The target was a putative pre-16S rRNA nuclease from Myxococcota, possibly a single domain of that protein.

Target sequence: MRRLGIDHGERRVGLALSDETGTFAHPFETWDRKDPKQLVARIAELVEREEVGEIVVGLPLHLDGREGASARRARKLAEALRERTGRPVILWDERLSSLAAERALREGGVKAKDQKGLVDRVAAALLLSSYLDSRQEP

Starting minibinder: SNPEDRVVVIMLRILVARVAKRGARSIKSLEAMLEYIQRQREKVSNPELLAIIDEIIDGVKKEIERRKQ

Folding the sequences together gives this model.
């Protein structure tokens, strides 16, 4: 089944998709964050269009494991998506995903001027890839 | 170079590193990964980045051959 990864940032939402077998994750799109209802509706449309069977939402804990406002927003998003789409929604630990995305882009030779927008969807792809690695099969 | 092309290469290096760290479960898994990498190669036009992807492909092919022995 295809899976969708969501990195719900403060200003932007990073999206990643898996292949149809749910084995390999890739960056998809970066959206400007809108109000929660518009975001949920737009994600629901994507889920239908891409035939997404499972949604993975990053849970941005503080490095010490504590939850802040961002983690609470991620939990609210996950609940709204479960209700709207009827799909399983998994909260997945992403404490280091944004830093890892920034480092990966820099080490891969992406210039700082091109990194905005890319960081968010690469972070979503890293998040989704980590989730897929934790599974026994695609 | 096109930053999207670089992102493809970045994600492929991460994929290979994760598989190397945990070990591929089967030759079938490596063959599926090889097919996926080859499809991602089709999205890239920069010759320098294509050369990097080809090195990754060669590495995966060599690992498949090693396991068949």
């Amino acid at each position: 089944m295809r899976r969708l990864g969501i990195d719900h940032g403060e200003r932007r939402v990073g999206l990643a998709l898996s292949d149809e077998t749910g084995t390999f994750a890739h960056p998809f799109e970066t959206w400007d964050r809108k109000d929660p209802k518009q975001l949920v509706a737009r994600i629901a449309e994507l889920v239908e269009r891409e035939e997404v069977g499972e949604i993975v939402v990053g849970l941005p804990l503080h490095l010490d494991g504590r939850e802040g406002a961002s983690a609470r927003r991620a939990r609210k998003l996950a609940e709204a998506l479960r209700e709207r789409t009827g799909r399983p929604v998994i909260l997945w630990d992403e404490r280091l995903s944004s830093l890892a995305a920034e480092r990966a882009l820099r080490e891969g030779g992406v210039k700082a001027k091109d990194q905005k927008g890319l960081v968010d969807r690469v972070a979503a792809a890293l998040l989704l890839s980590s989730y897929l690695d934790s599974r026994q099969e695609p | 170079s096109n930053p999207e092309d670089r992102v493809v290469v970045i994600m492929l290096r991460i994929l290979v590193a994760r598989v190397a760290k945990r070990g591929a479960r089967s030759i079938k898994s490596l063959e599926a990964m090889l097919e996926y990498i080859q499809r991602q190669r089709e999205k890239v036009s920069n010759p320098e980045l294509l050369a990097i992807i080809d090195e990754i492909i060669d590495g995966v092919k060599k690992e498949i051959e090693r396991r068949k022995q």

All structures and binding outcomes here were computed predictions, with no affinity measurements behind them.

## Candidate 1

E4N/R25Y was predicted to diminish binding sharply relative to the starting design, which remained the template for further mutations. In the binder's first helix, Glu4 had formed a salt bridge with target Arg121, which neutral Asn4 only grazed. In the binder's loop, Tyr25 made marginal contact with the target, as Arg25 had. Binder Val7 also left target Val122. Either mutation could have been responsible.

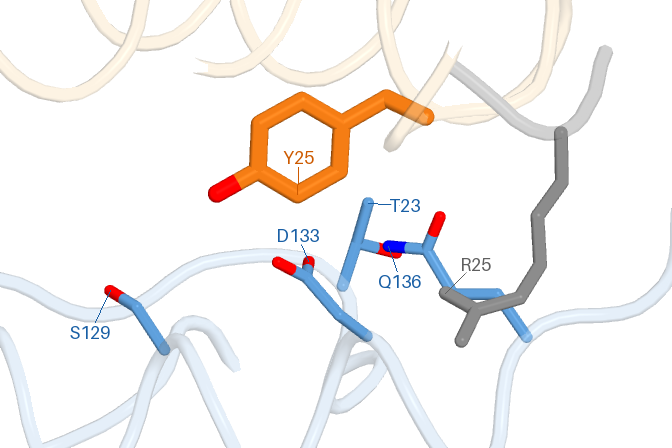
R25Y near target Thr23, Ser129, Asp133 and Gln136, with the old binder overlaid on the new pose (old side chain gray, new orange, target residues blue). In every panel, a dashed line is a polar contact in that particular model; a bond that most other predictions lack is treated as absent in the text.

## Candidate 2

A steep drop in binding was predicted for R6L/R18H, and the template was kept. Both first-helix arginines had made polar contacts: Arg6 a hydrogen bond to the backbone of target Gly108, and Arg18 a salt bridge with target Asp133. Leu6 found no lasting partner, while the shorter His18 rested on target Leu126. The pose shifted, suggesting that one or both arginines had helped hold the helix in register.

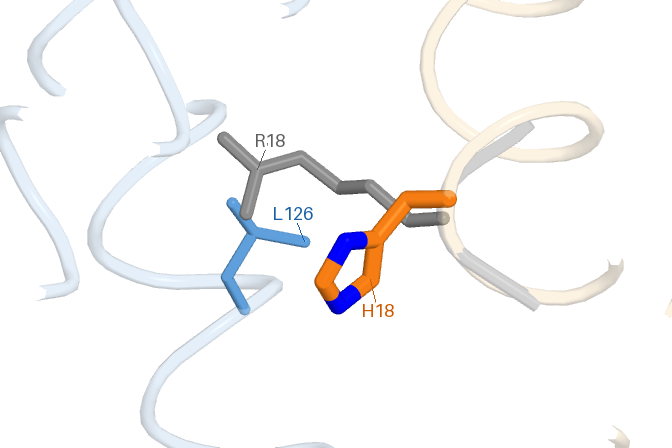
R18H beside target Leu126, with the old binder superimposed on the new pose.

## Candidate 3

V7I/A32G was predicted to diminish binding and was not adopted. Binder Val7 had nestled among target Pro27, Leu118 and Val122, but the slightly larger Ile7 held none of these contacts. In the second helix, Gly32 brushed target Phe24 just as Ala32 had. A poor isoleucine fit or glycine's tendency to loosen helices might explain the loss.

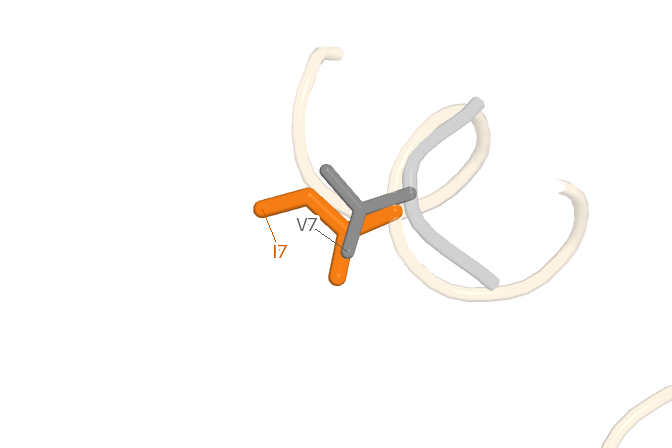
V7I, with the old binder superimposed on the new pose and no target residue near enough to draw.

## Candidate 4

Y36H was predicted to boost binding, and this candidate became the template. Tyrosine and histidine both lay against Phe24, on a target strand, from this position in the binder's second helix. The smaller ring preserved the aromatic contact, but the contacts did not explain the gain.

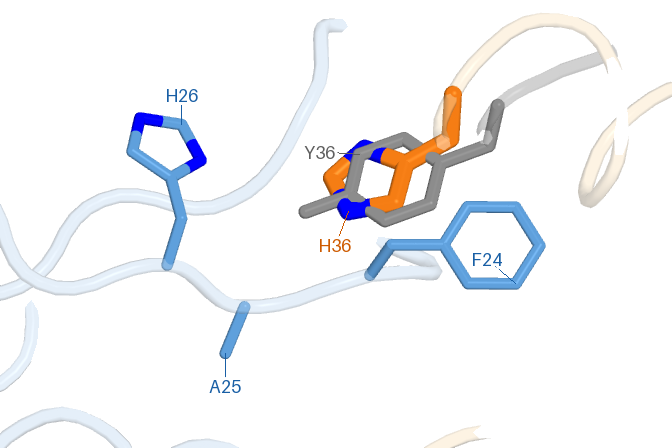
Y36H beside target Phe24, Ala25 and His26.

## Candidate 5

With A24N/S29H came another predicted boost in binding, and both mutations entered the template. In the binder's loop, Asn24 reached target Pro138, where Ala24 had lacked a consistent partner. In the second helix, His29 set its ring against target Phe24, which Ser29 had only skimmed. Binder Arg25 also gained a salt bridge with target Asp133. The larger side chains appeared to extend the interface, though their shares could not be separated.

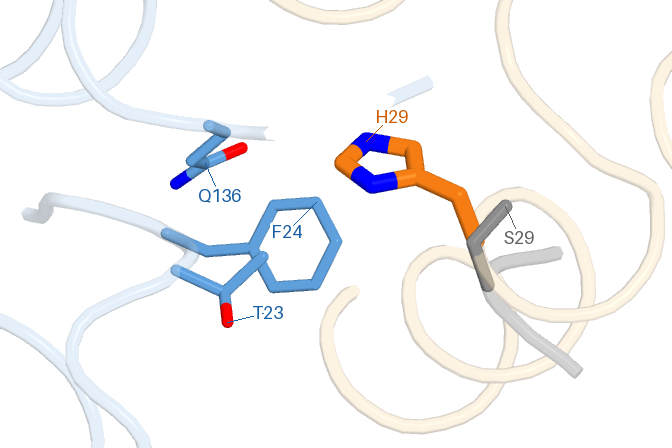
S29H with target Thr23, Phe24 and Gln136.

## Candidate 6

P3R/H36R was predicted to diminish binding severely, so the template stood. Binder Pro3 had rested against target Asp114, and binder His36 against target Phe24. The candidate could not be placed on the target with confidence, so its contacts offered no explanation. Arginine might have seemed a natural partner for Asp114, but no such pairing could be established.

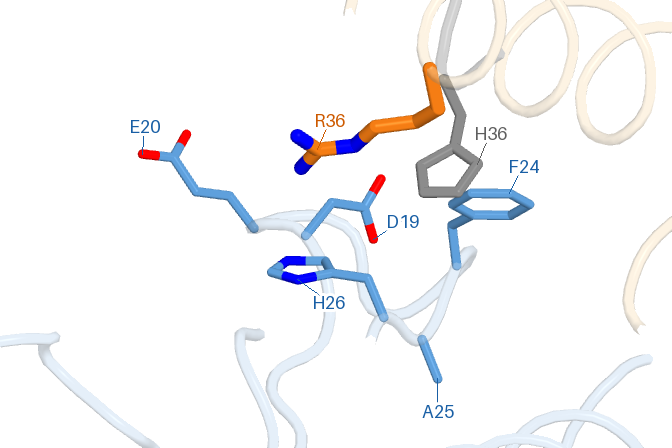
H36R near target Asp19, Glu20, Phe24, Ala25 and His26.

## Candidate 7

I14M left predicted binding essentially unchanged and was not carried forward. In the first helix, Met14 kept the contact of Ile14 with target Leu126 and extended to target Ala104. Binder Arg18 gained a hydrogen bond to target Ser129 and a salt bridge with Asp133. The site seemed to accept either hydrophobic shape, and the extra contacts brought no evident benefit.

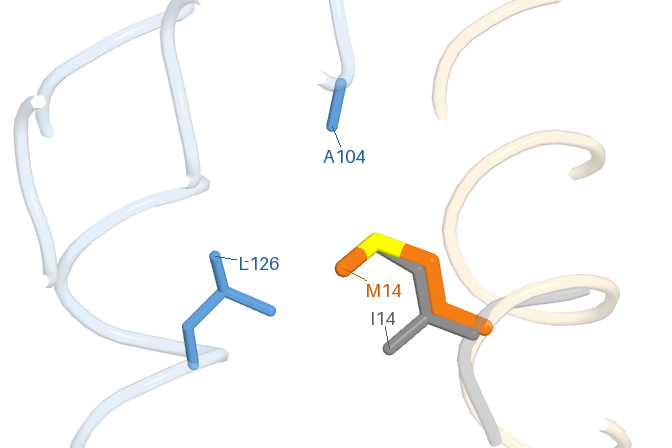
I14M with target Ala104 and Leu126.

## Candidate 8

Predicted binding held about level with E4N/R18K, and the template was retained. Binder Asn4 again gave up the salt bridge with target Arg121. Where binder Arg18 had lain along target Ser129 and Ser130, Lys18 formed a hydrogen bond to Ser129 and a salt bridge with Asp133. Either the Glu4 bridge was dispensable or lysine made up for it. The result cast suspicion on R25Y in candidate 1.

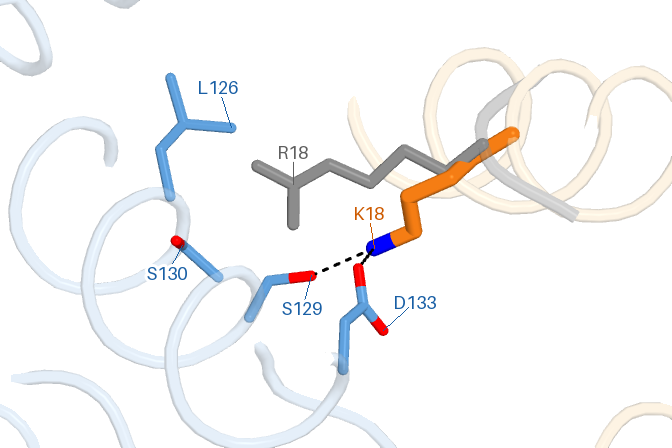
R18K with target Leu126, Ser129, Ser130 and Asp133.

## Candidate 9

V7M/Q40H was predicted to diminish binding greatly and was discarded. Binder Met7 kept the contacts of Val7 with target Leu118 and Val122 and added Pro27 and Leu105. In the second helix, however, His40 retained little of Gln40's contact with target His26, and the binder's loop lost contacts with target Gln136 and Pro138. Methionine may have crowded its site, or histidine may have been a poor substitute for flexible glutamine.

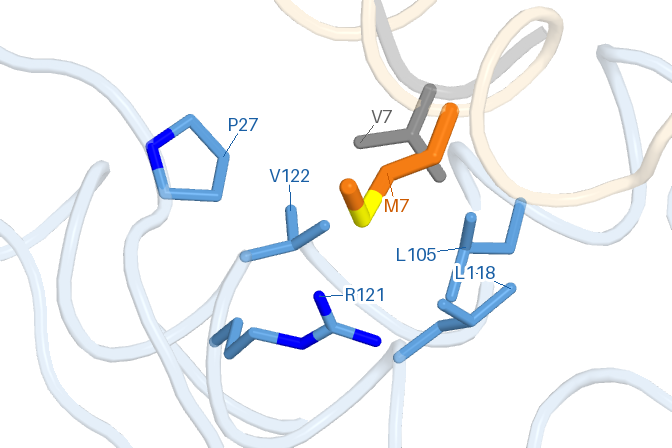
V7M among target Pro27, Leu105, Leu118, Arg121 and Val122.

## Candidate 10

On its own, L15F was predicted to diminish binding sharply, leaving the template in place. Leu15, in the first helix, had pressed against target Phe24, whereas Phe15 met target Ala25 instead. Binder Ala32 lost its contact with Phe24 as well. The rigid, bulkier ring probably disturbed the way both binder helices closed around that target side chain.

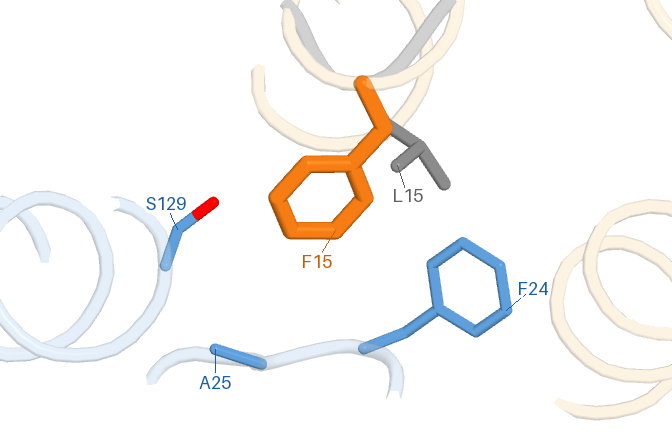
L15F with target Phe24, Ala25 and Ser129.

## Candidate 11

For M33R/K43N, the prediction was greatly diminished binding, and neither mutation was kept. In the second helix, Arg33 maintained Met33's contact with target Phe24 and added a salt bridge to target Asp133 and a hydrogen bond to Gln136. Asn43 lost Lys43's faint contact with target His26. Binder His29 and Ala32 both came away from Phe24, suggesting that the new polar bonds did not repay the disrupted packing.

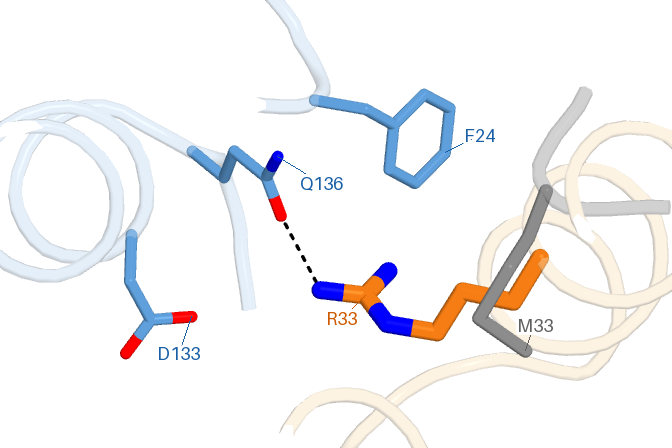
M33R with target Phe24, Asp133 and Gln136.

## Candidate 12

L15A/R25D was predicted to diminish binding and did not replace the template. Binder Ala15 was too short to do more than graze target Phe24. Binder Arg25 had formed a salt bridge with target Asp133 and hydrogen bonds to Gln136 and the Glu137 backbone, all of which Asp25 lost. Reduced hydrophobic contact and a negative charge near an acidic stretch were both plausible causes.

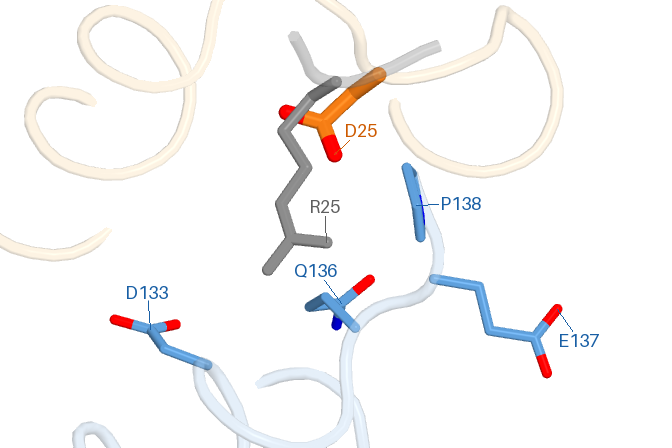
R25D near target Asp133, Gln136, Glu137 and Pro138.

## Candidate 13

P3L/H36Y was predicted to boost binding and became the new template. Binder Leu3 rested against target Asp114, as proline had. The restored Tyr36 kept the contact with target Phe24, reached Asp19, and formed hydrogen bonds to His26 and the Ala25 backbone. It had not made those bonds in the starting design, where histidine was preferred. Its value may therefore have depended on the surrounding mutations, or Leu3 may have supplied the gain.

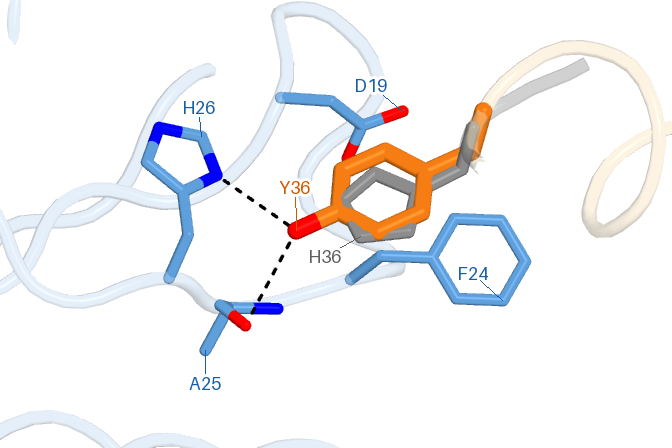
H36Y with target Asp19, Phe24, Ala25 and His26.

## Candidate 14

Binding was predicted to fall steeply with S26W/K43Y, so both mutations were dropped. In the binder's loop, Ser26 had only brushed target Pro138, while Trp26 lay against target Gln136 and Glu137. Binder Tyr43 had no persistent partner. Binder Arg22 exchanged its hydrogen bonds to the target backbone for a salt bridge with Asp133, which binder Arg25 lost. The large indole may have displaced this polar network, although K43Y could also have contributed.

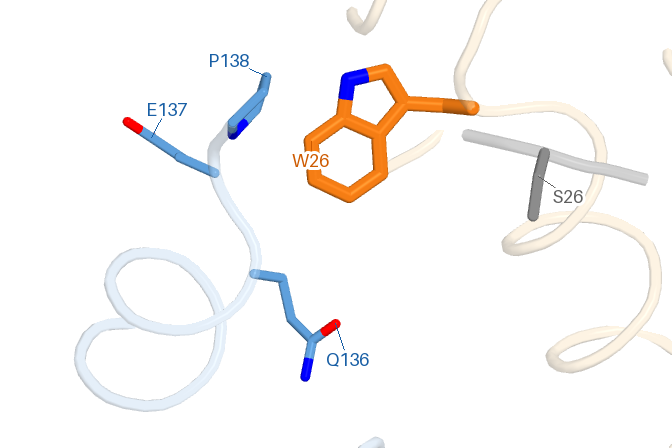
S26W beside target Gln136, Glu137 and Pro138.

## Candidate 15

I10V/R18K made no appreciable difference to predicted binding, and the template was unchanged. In the first helix, the shorter Val10 kept target Ala104 but gave up Ile10's contacts with Leu105 and Gly108. Binder Lys18 preserved the salt bridge with target Asp133 and formed a hydrogen bond to Ser129. As in candidate 8, lysine seemed a workable substitute, though it might have masked a cost of the other mutation.

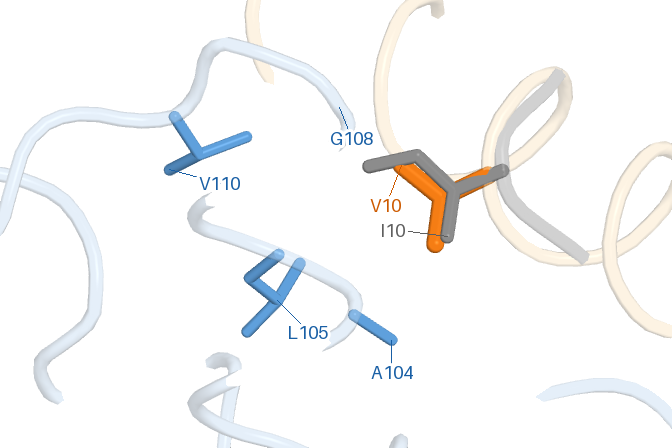
I10V near target Ala104, Leu105, Gly108 and Val110.

## Candidate 16

The reversion H29S was predicted to diminish binding markedly, so histidine stayed. Binder His29 had leaned on target Phe24, but Ser29 made no lasting contact. Hydrogen bonds also vanished from binder Arg22 to target Gln136, from Arg25 to Glu137, and from Tyr36 to His26. This single mutation isolated the importance of His29, whose ring probably steadied the neighboring contacts too.

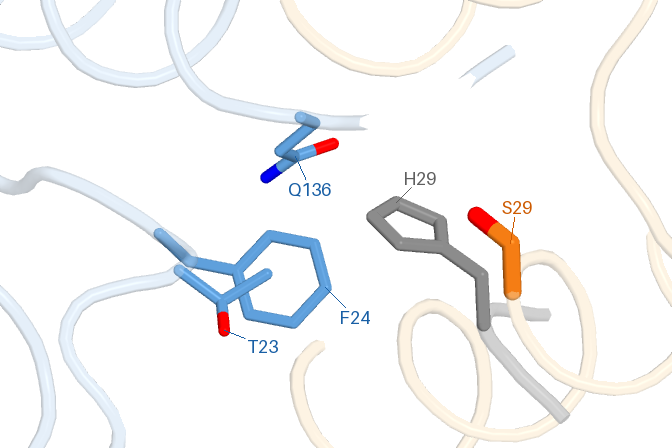
H29S with target Thr23, Phe24 and Gln136.

## Candidate 17

E4I/R25Y was predicted to diminish binding substantially and was set aside. Binder Ile4 could not replace the salt bridge with target Arg121. Binder Tyr25 formed a hydrogen bond to target Asp133 but lacked arginine's charge pairing and its bonds to Gln136 and Glu137. Since Glu4 had been replaced without net cost in candidate 8, position 25 was the likelier cause, though it was never changed alone.

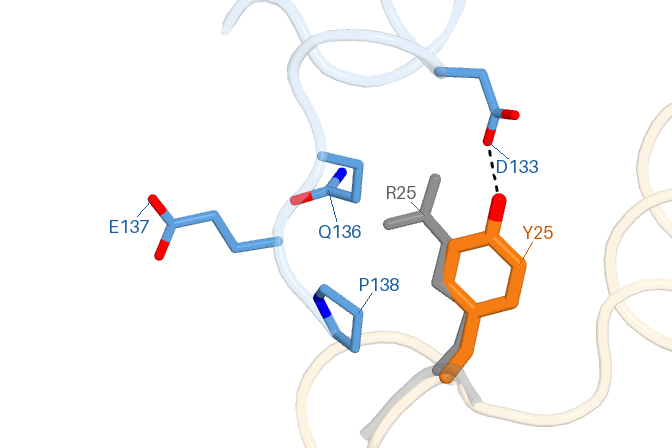
R25Y with target Asp133, Gln136, Glu137 and Pro138.

## Candidate 18

A large loss of binding was predicted for V7Y/L15V, and the template was retained. Binder Val7 had contacted target Leu118, and binder Leu15 target Phe24, but the candidate yielded no reliable binding pose. Tyrosine may have been too bulky for the first site, or valine too short for the second.

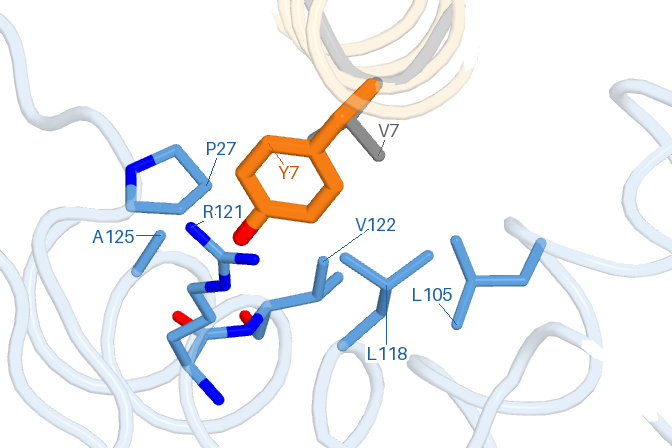
V7Y, with the candidate superimposed on the earlier design's pose, among target Pro27, Leu105, Leu118, Arg121, Val122 and Ala125.

## The final design and the target's preferences

Candidate 13 was the best overall, with a confidently modelled interface and far stronger predicted binding than the starting design. Its net mutations were P3L/A24N/S29H, position 36 having returned to tyrosine.

Final sequence: SNLEDRVVVIMLRILVARVAKRGNRSIKHLEAMLEYIQRQREKVSNPELLAIIDEIIDGVKKEIERRKQ

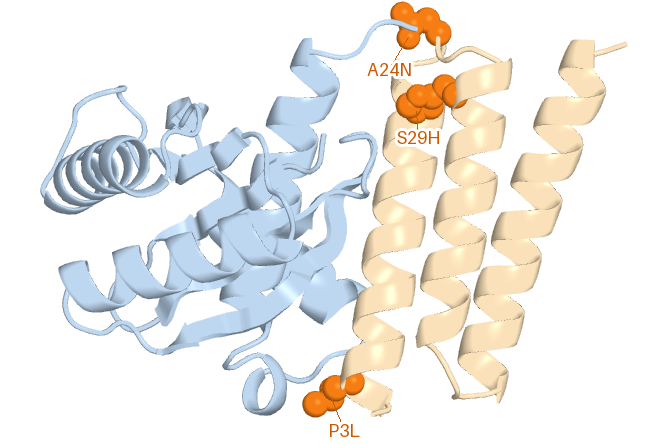
The final complex, with the target pale blue, the binder pale orange, and side chains that differ from the start as orange spheres.

The predictions favored a close fit around target Phe24, supplied by binder Leu15, His29, Ala32, Met33 and Tyr36, with Gln40 against nearby target His26. The firmest evidence was for leucine over phenylalanine at position 15 and histidine over serine at 29. Position 36 accepted tyrosine or histidine, depending on context.

Along the target's helices, the predictions favored aliphatic side chains at binder positions 7, 10 and 14. Methionine was tolerated at 14 and valine apparently at 10, but every candidate that enlarged Val7 fared worse. Around target Asp133 and the loop beyond it, they favored positive, hydrogen-bonding side chains: arginine or lysine at binder position 18 and the arginines at 22 and 25. The salt bridge from binder Glu4 seemed less essential.

The changes to avoid, judging mostly from paired mutations, were added bulk at binder positions 7, 15 or 26, a smaller residue at 15 or 29, arginine at 33 or 36, and the loss of positive charge at 6, 18 or 25. New contacts did not improve predicted binding when they came at the expense of the packing around target Phe24 or the polar network beside it.